Designing a minibinder against flagellar protein FliT

The target is FliT, a chaperone involved in building the bacterial flagellum, here from Pseudomonadota.

Target sequence: MASALAYSLVDQYCVARDALNEVDSDLGCISALLADVADKIVDDPDSLSPESLQQWPSHEAIRSMIRARKHYHDAMQAAWTHMTDKDRRTVGRMPPFGASDPTRPLI

Starting binder, 74 residues: SEFAKYLLPIAKALVAFYRAAKEEGDEELVEQLKKYLKKFYSLLKILKDLTGDDEDAQDTLETAKSLIKEAIDQ

Co-folded model of the target and the binder:
């Protein structure tokens, strides 16, 4: 299709998917930090310091990451909705919102 | 006990994460974080029972429990 020379629906879907995966990874790192500190409380409390949570992002940064999850998933959905069956077979089954759980390190 | 004083920072960070998810309306993330908040609350109750005589640990654990309960009840 000549009008989509630089950017196909498959490309739009994959860009949004990769962005979603990246933001879920960032939120997962926050969860991993909490889990690591919690484990140390039980296993090695002497290794803890007031600086253990210094890398905790600002409230607004966390809100921004959570907001982005919804926005990127919506972009995936928009691309998916307009794809042909061939395009959909190329990218595979679209996951539901929240299929990647960034709180997994807490569990 | 020494580990009790580190539990309050964890409770605060977890509550902040939960509140951020609520403010953005991410219902799936809110549900998962609430489940963990409830698990952590139960752990704090157990630790309070086991800590007994340490007044500073008791106060810290009660403060952490109250923070989590307030967040869940909002």
């Amino acid at each position: 299709m000549a009008s989509a020379l630089a950017y196909s629906l498959v490309d739009q879907y994959c860009v949004a998917r990769d962005a979603l995966n990246e933001v879920d990874s960032d939120l997962g790192c926050i969860s991993a930090l909490l889990a690591d500190v919690a484990d140390k409380i039980v296993d090695d409390p002497d290794s803890l310091s007031p600086e253990s949570l210094q890398q905790w992002p600002s409230h607004e940064a966390i809100r921004s990451m959570i907001r982005a999850r919804k926005h990127y998933h919506d972009a995936m959905q928009a691309a998916w909705t307009h794809m042909t069956d061939k395009d959909r077979r190329t990218v595979g089954r679209m996951p539901p919102f929240g299929a990647s759980d960034p709180t997994r390190p807490l569990i | 006990s020494e580990f009790a004083k580190y539990l309050l920072p964890i409770a605060k960070a977890l509550v902040a994460f939960y509140r951020a998810a609520k403010e953005e309306g991410d219902e799936e993330l809110v549900e998962q974080l609430k489940k963990y908040l409830k698990k952590f609350y139960s752990l704090l109750k157990i630790l309070k029972d086991l800590t007994g005589d340490d007044e500073d640990a008791q106060d810290t654990l009660e403060t952490a429990k109250s923070l989590i309960k307030e967040a869940i009840d909002q």

The site spans a largely nonpolar stretch of the target from Leu27 to Trp56, a helix carrying His59, Ile62, Arg63, Ile66, Arg67 and Arg69, and the tail from Phe97 onward. All structures and changes in binding described here are computed, not measured. Each step modifies the best design so far, called the parent, and is compared with it.

Step 1. Would Y36L tighten or loosen the grip on the target?

Result: Loosen it, the prediction says. Binder Tyr36, in the second helix, rests against target Leu106. Leucine may lack the ring's reach, but the variant has no reliable modelled pose to confirm this. The parent stays.

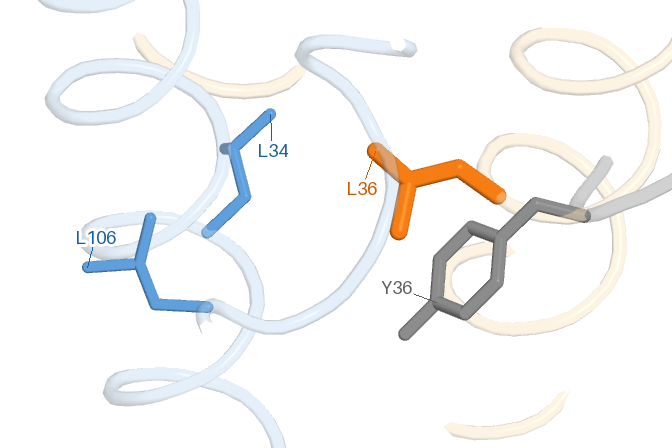
Y36L near target Leu34 and Leu106, with the old side chain gray, the new one orange and target residues blue. Dashes in these pictures mark polar contacts in a single prediction; the text counts only contacts that most of the models share.

Step 2. I'm curious: does E24S leave the target bound more firmly than the parent does?

Result: No, less firmly, as predicted. Binder Glu24, in the first helix, touches target Ile66 and forms salt bridges with Arg63 and Arg67. Short, neutral serine cannot make salt bridges, a likely cause, though the variant's placement is uncertain. It is dropped.

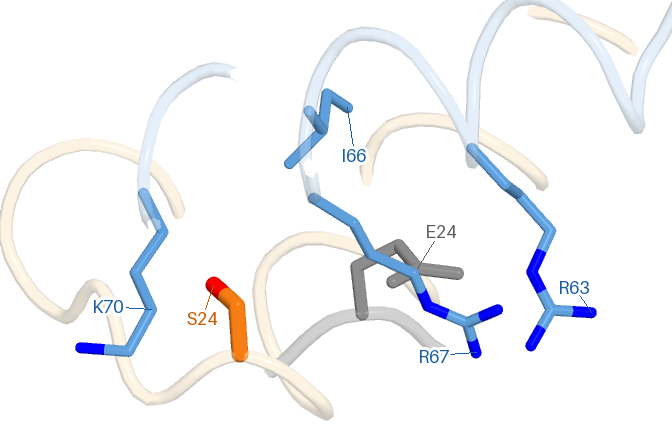
E24S with target Arg63, Ile66, Arg67 and Lys70.

Step 3. Does the variant with E23K and E24S bind more tightly than the parent?

Result: No, it is expected to bind less tightly. Binder Glu23 hydrogen-bonds to target His59 and pairs with Arg63, which lysine could repel. No dependable pose emerges, and E24S is unfavorable alone, so lysine's share is unclear. Neither is kept.

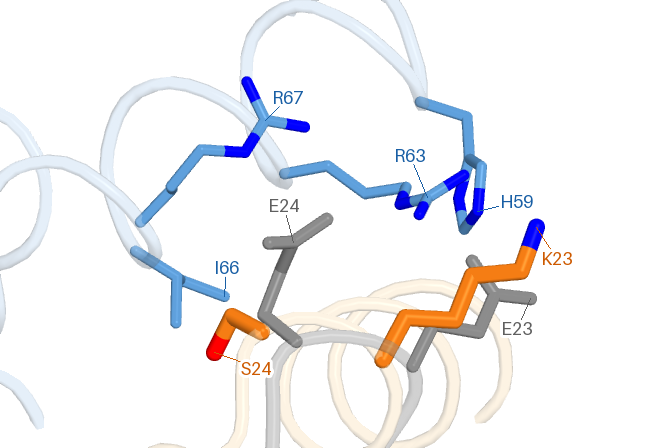
E23K and E24S laid onto the parent's pose, with target His59, Arg63, Ile66 and Arg67.

Step 4. True or false: A16H with L33H strengthens binding.

Result: False; predicted binding gets weaker. Binder Ala16 only grazes target His59, while binder Leu33 lies against target Thr103. Histidine could crowd the first spot or be too polar for the second, but the complex is too uncertain to tell. Both are discarded.

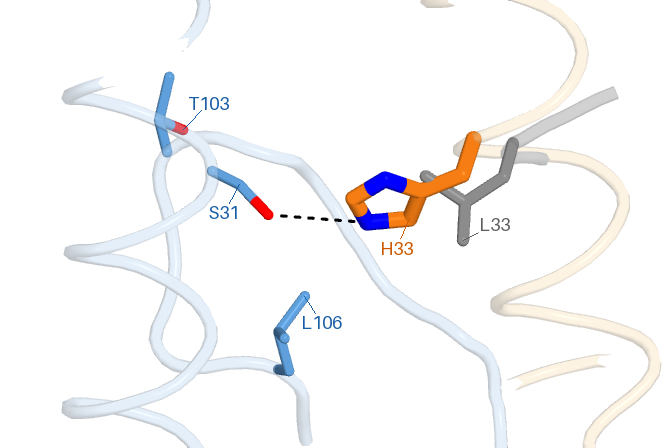
L33H with target Ser31, Thr103 and Leu106.

Step 5. Is D26M a gain-of-affinity substitution?

Result: No, it reduces computed affinity. Binder Asp26, in the loop between the first two helices, touches target Ile66 and Phe97 and forms a salt bridge with Arg69. Losing that charge plausibly hurts, although the methionine variant cannot be placed with confidence. Asp26 stays.

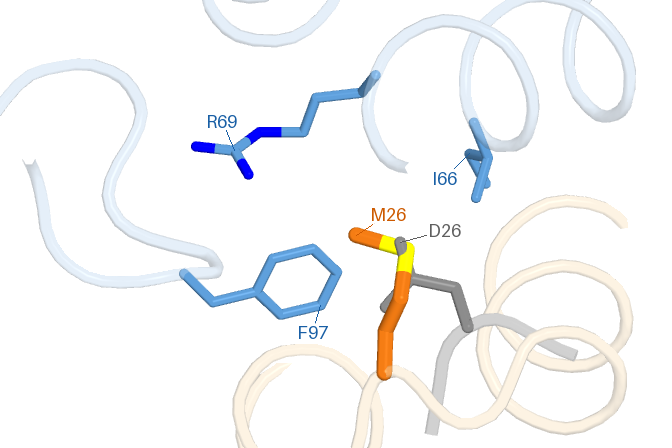
D26M with target Ile66, Arg69 and Phe97.

Step 6. Is the F40W variant a weaker or stronger partner for the target?

Result: Stronger, the model suggests. Binder Phe40, in the second helix, makes no lasting contact, whereas the larger tryptophan reaches target Ala38, probably covering more nonpolar surface. Binder Tyr6 also gains target Ser49, while binder Asp26 leaves target Phe97. F40W joins the parent.

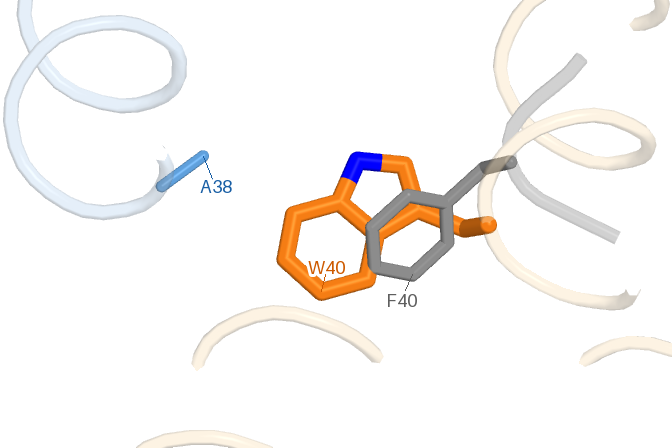
F40W with target Ala38.

Step 7. Would Q32K tighten or loosen the grip?

Result: Tighten it, by prediction. Binder Gln32, in the second helix, sits against target Thr103. Lysine instead forms a salt bridge with target Asp101, so matching the tail's negative charge probably helps. Binder Asp26 also regains target Phe97. Q32K is carried forward.

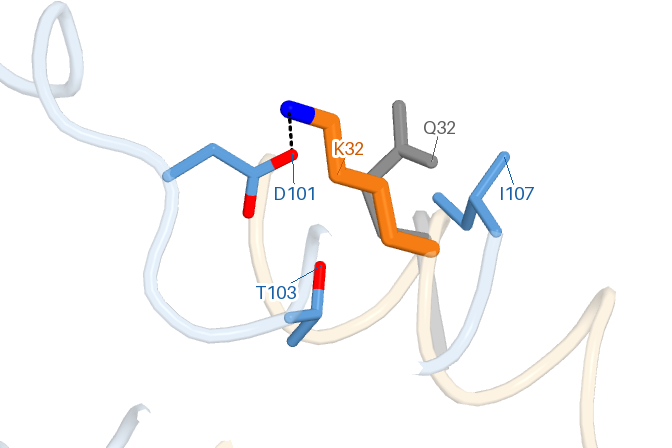
Q32K with target Asp101, Thr103 and Ile107.

Step 8. I'd appreciate your insight: does I10L hold the target more firmly than the parent?

Result: Yes, more firmly in the model. Binder Ile10, in the first helix, touches target Val37, Ile41 and Leu53; leucine touches Leu34, Ala38 and Ile41. The two are the same size, so shape presumably decides the fit. Target Ile41 also gains binder Tyr6 and loses binder Leu7, and binder Phe17 leaves target Ile30. I10L is kept.

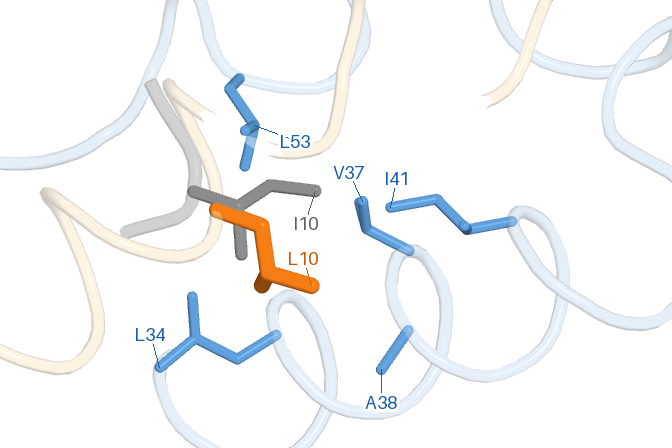
I10L with target Leu34, Val37, Ala38, Ile41 and Leu53.

Step 9. Does the variant with A13D and Y36F bind more tightly than the parent?

Result: No, far less tightly, as modelled. Binder Ala13, in the first helix, meets target Trp56; aspartate adds Ile62 and a hydrogen bond to His59. Binder Phe36 keeps target Leu106 and adds Leu34, Ala35 and Ala38. But the pose shifts, and binder Tyr6 loses target Ile41 and Leu48. Burying a charge may be costly, though neither substitution is isolated. Both are dropped.

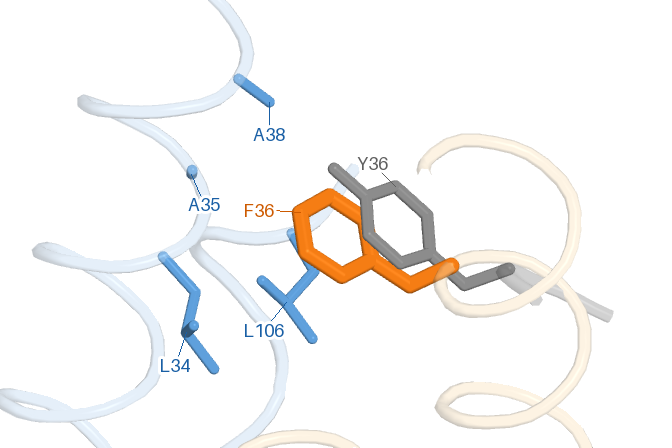
Y36F with target Leu34, Ala35, Ala38 and Leu106.

Step 10. True or false: L14F with F17W strengthens binding.

Result: False; computed binding gets much weaker. In the binder's first helix, Leu14 only brushes target Leu34 and Leu106, while Phe17 nestles against target Leu27, Ile62 and Ile66. Enlarging both may overfill the space, but there is no trustworthy pose to check. The parent stands.

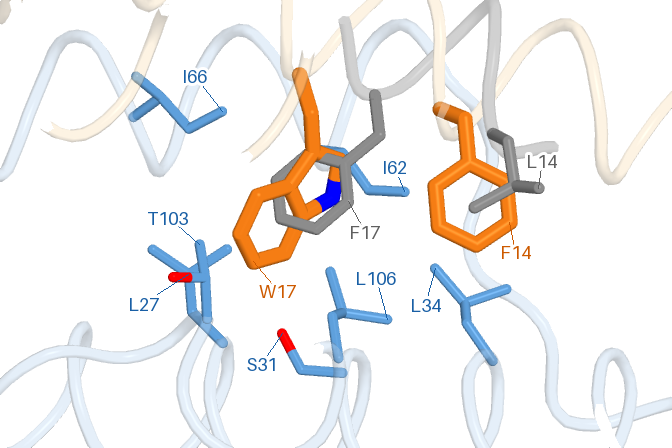
L14F and F17W among target residues including Leu27, Leu34, Ile62, Ile66 and Leu106.

Step 11. Is A20E a gain-of-affinity substitution?

Result: No, predicted affinity falls sharply. Binder Ala20, in the first helix, sits against target Ile62 and Arg63. Glutamate gives up Ile62 for a hydrogen bond to His59 and a salt bridge with Arg63. The pose shifts, pulling binder Tyr6 off target Ile41 and Leu48. The longer side chain seems to cost more in fit than its bonds repay. Ala20 stays.

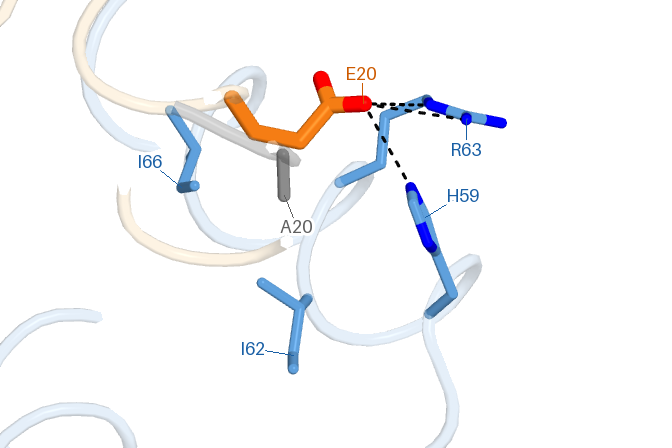
A20E with target His59, Ile62, Arg63 and Ile66.

Step 12. Is the F17M variant a weaker or stronger partner?

Result: Much weaker, the prediction indicates. Methionine keeps target Ile62 but loses Leu27 and Ile66, and binder Tyr6 and Leu10 both leave target Ile41. Since the tryptophan-containing variant also fares poorly, this pocket may suit phenylalanine's particular size and shape. Phe17 is retained.

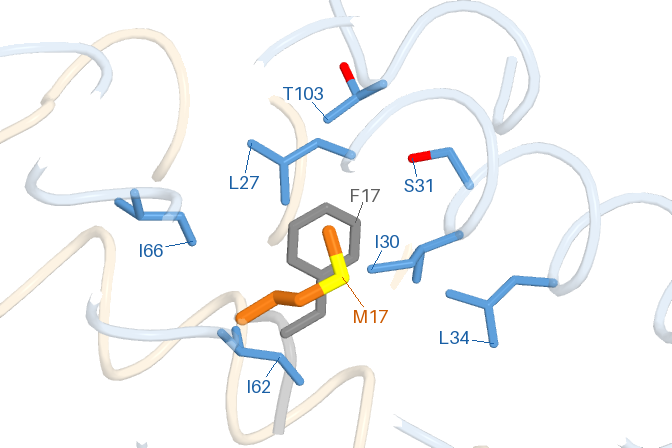
F17M among target residues including Leu27, Ile30, Ile62 and Ile66.

Step 13. Would E24K tighten or loosen the grip?

Result: Loosen it greatly, as computed. The salt bridges to target Arg63 and Arg67 vanish, and the binder adopts a different pose, with Lys24 hydrogen-bonded to the backbone of target Leu48. Together with E24S, this suggests that a negative charge here anchors the binder. Glu24 stays.

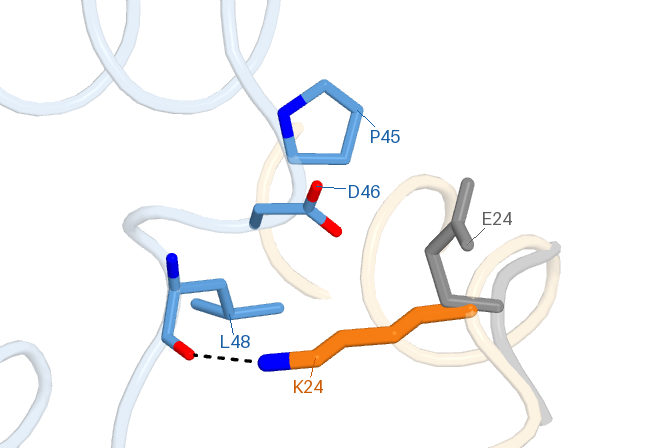
E24K with target Pro45, Asp46 and Leu48, the old binder laid onto the new pose.

Step 14. I wonder: do A20L and L29A leave the target bound more firmly?

Result: No, far less firmly, by prediction. Leucine adds bulk where binder Ala20 meets target Ile62 and Arg63. Alanine shortens binder Leu29, which reaches from the second helix to target Ile66 and Pro102. Crowding or a cavity could be responsible; the pose is unresolved. Neither is adopted.

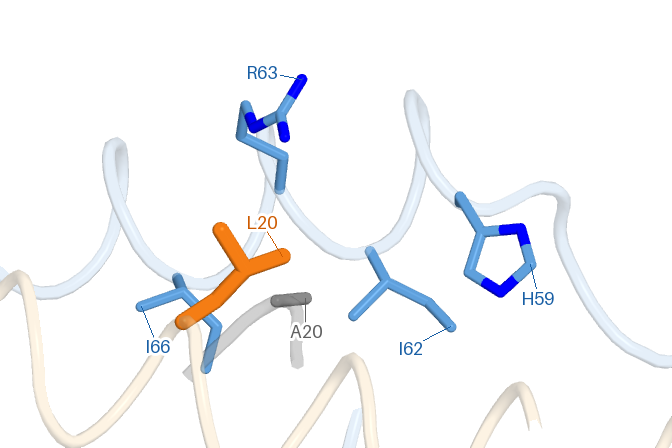
A20L with target His59, Ile62, Arg63 and Ile66.

Step 15. Does the variant with A20Y and K32Y bind more tightly than the parent?

Result: No, it is predicted to bind much less tightly. One tyrosine puts a ring in binder Ala20's close quarters, and the other removes the charge that pairs with target Asp101. Either could hurt, and the model settles on no convincing arrangement. The parent is unchanged.

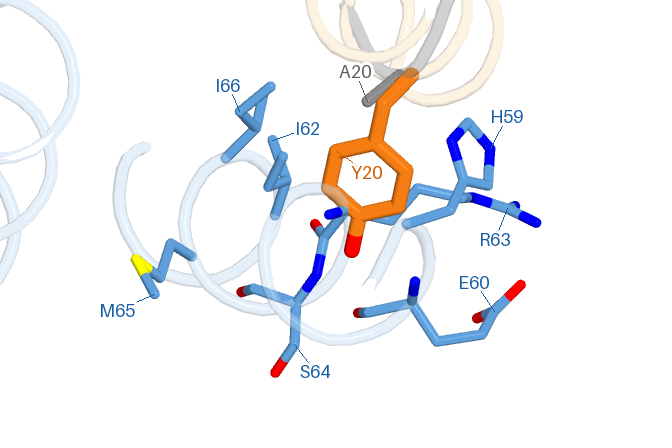
A20Y laid onto the parent's pose, among target residues including His59, Ile62, Arg63 and Ile66.

Step 16. True or false: F3V strengthens binding.

Result: False; modelled binding gets far weaker. Binder Phe3, near the start of the first helix, lies against target Ile41, whereas valine touches Pro45 instead. The ring's cover over Ile41 appears important. F3V is set aside.

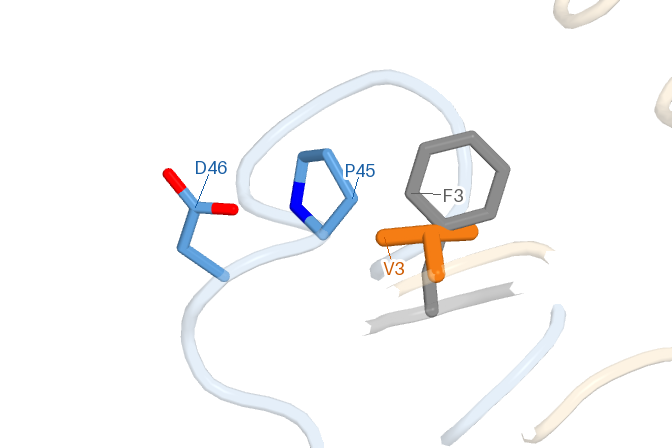
F3V with target Pro45 and Asp46, the old binder laid onto the new pose.

Step 17. Are L14V and Y41K together a gain-of-affinity pair?

Result: Yes, predicted affinity improves. Binder Val14 settles against target Leu34, which Leu14 only skimmed. Binder position 41, in the second helix, has no steady target contact as tyrosine or lysine. Binder Tyr6 gains a hydrogen bond to the backbone of target Leu48, while binder Trp40 loses target Ala38. Valine may fit more snugly, but the credit cannot be divided. Both are kept.

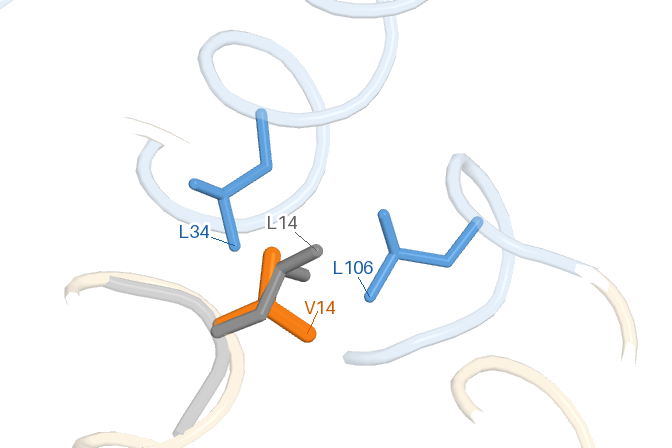
L14V with target Leu34 and Leu106.

The best design carries I10L, L14V, Q32K, F40W and Y41K. It is predicted to bind far better than the start, with a confidently modelled interface.

Final sequence: SEFAKYLLPLAKAVVAFYRAAKEEGDEELVEKLKKYLKKWKSLLKILKDLTGDDEDAQDTLETAKSLIKEAIDQ

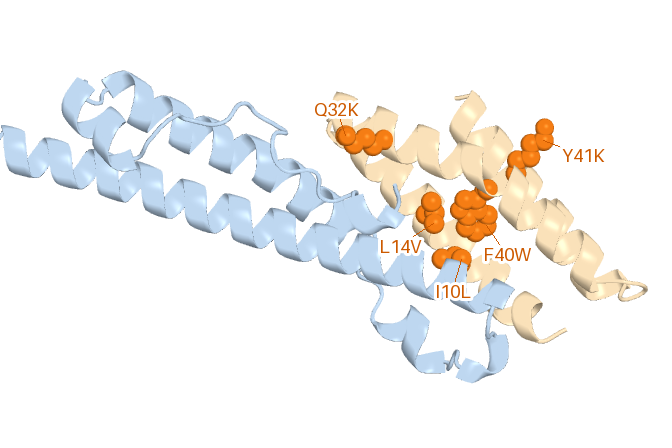
The final complex, target pale blue and binder pale orange, with side chains that differ from the start as orange spheres.

For this target, the predictions favor well-fitted nonpolar side chains along the binder's first helix: Phe3, Tyr6 and Leu10 around target Ile41, Val14 against target Leu34, and Phe17 among target Leu27, Ile30, Ile62 and Ile66. Alanine suits binder position 20 and, less certainly, 13. On the second helix, Leu29, Leu33 and Tyr36 meet the target's tail, and tryptophan is favored at 40, although its direct contact does not persist.

The predictions also favor matched charges: binder Glu23, Glu24 and Asp26 facing target Arg63, Arg67 and Arg69, and binder Lys32 facing target Asp101. They argue against removing those charges, enlarging Ala20, or replacing the rings at binder positions 3, 17 and 36 with aliphatic chains. Even a new salt bridge can come with weaker predicted binding when the rest of the binder is displaced.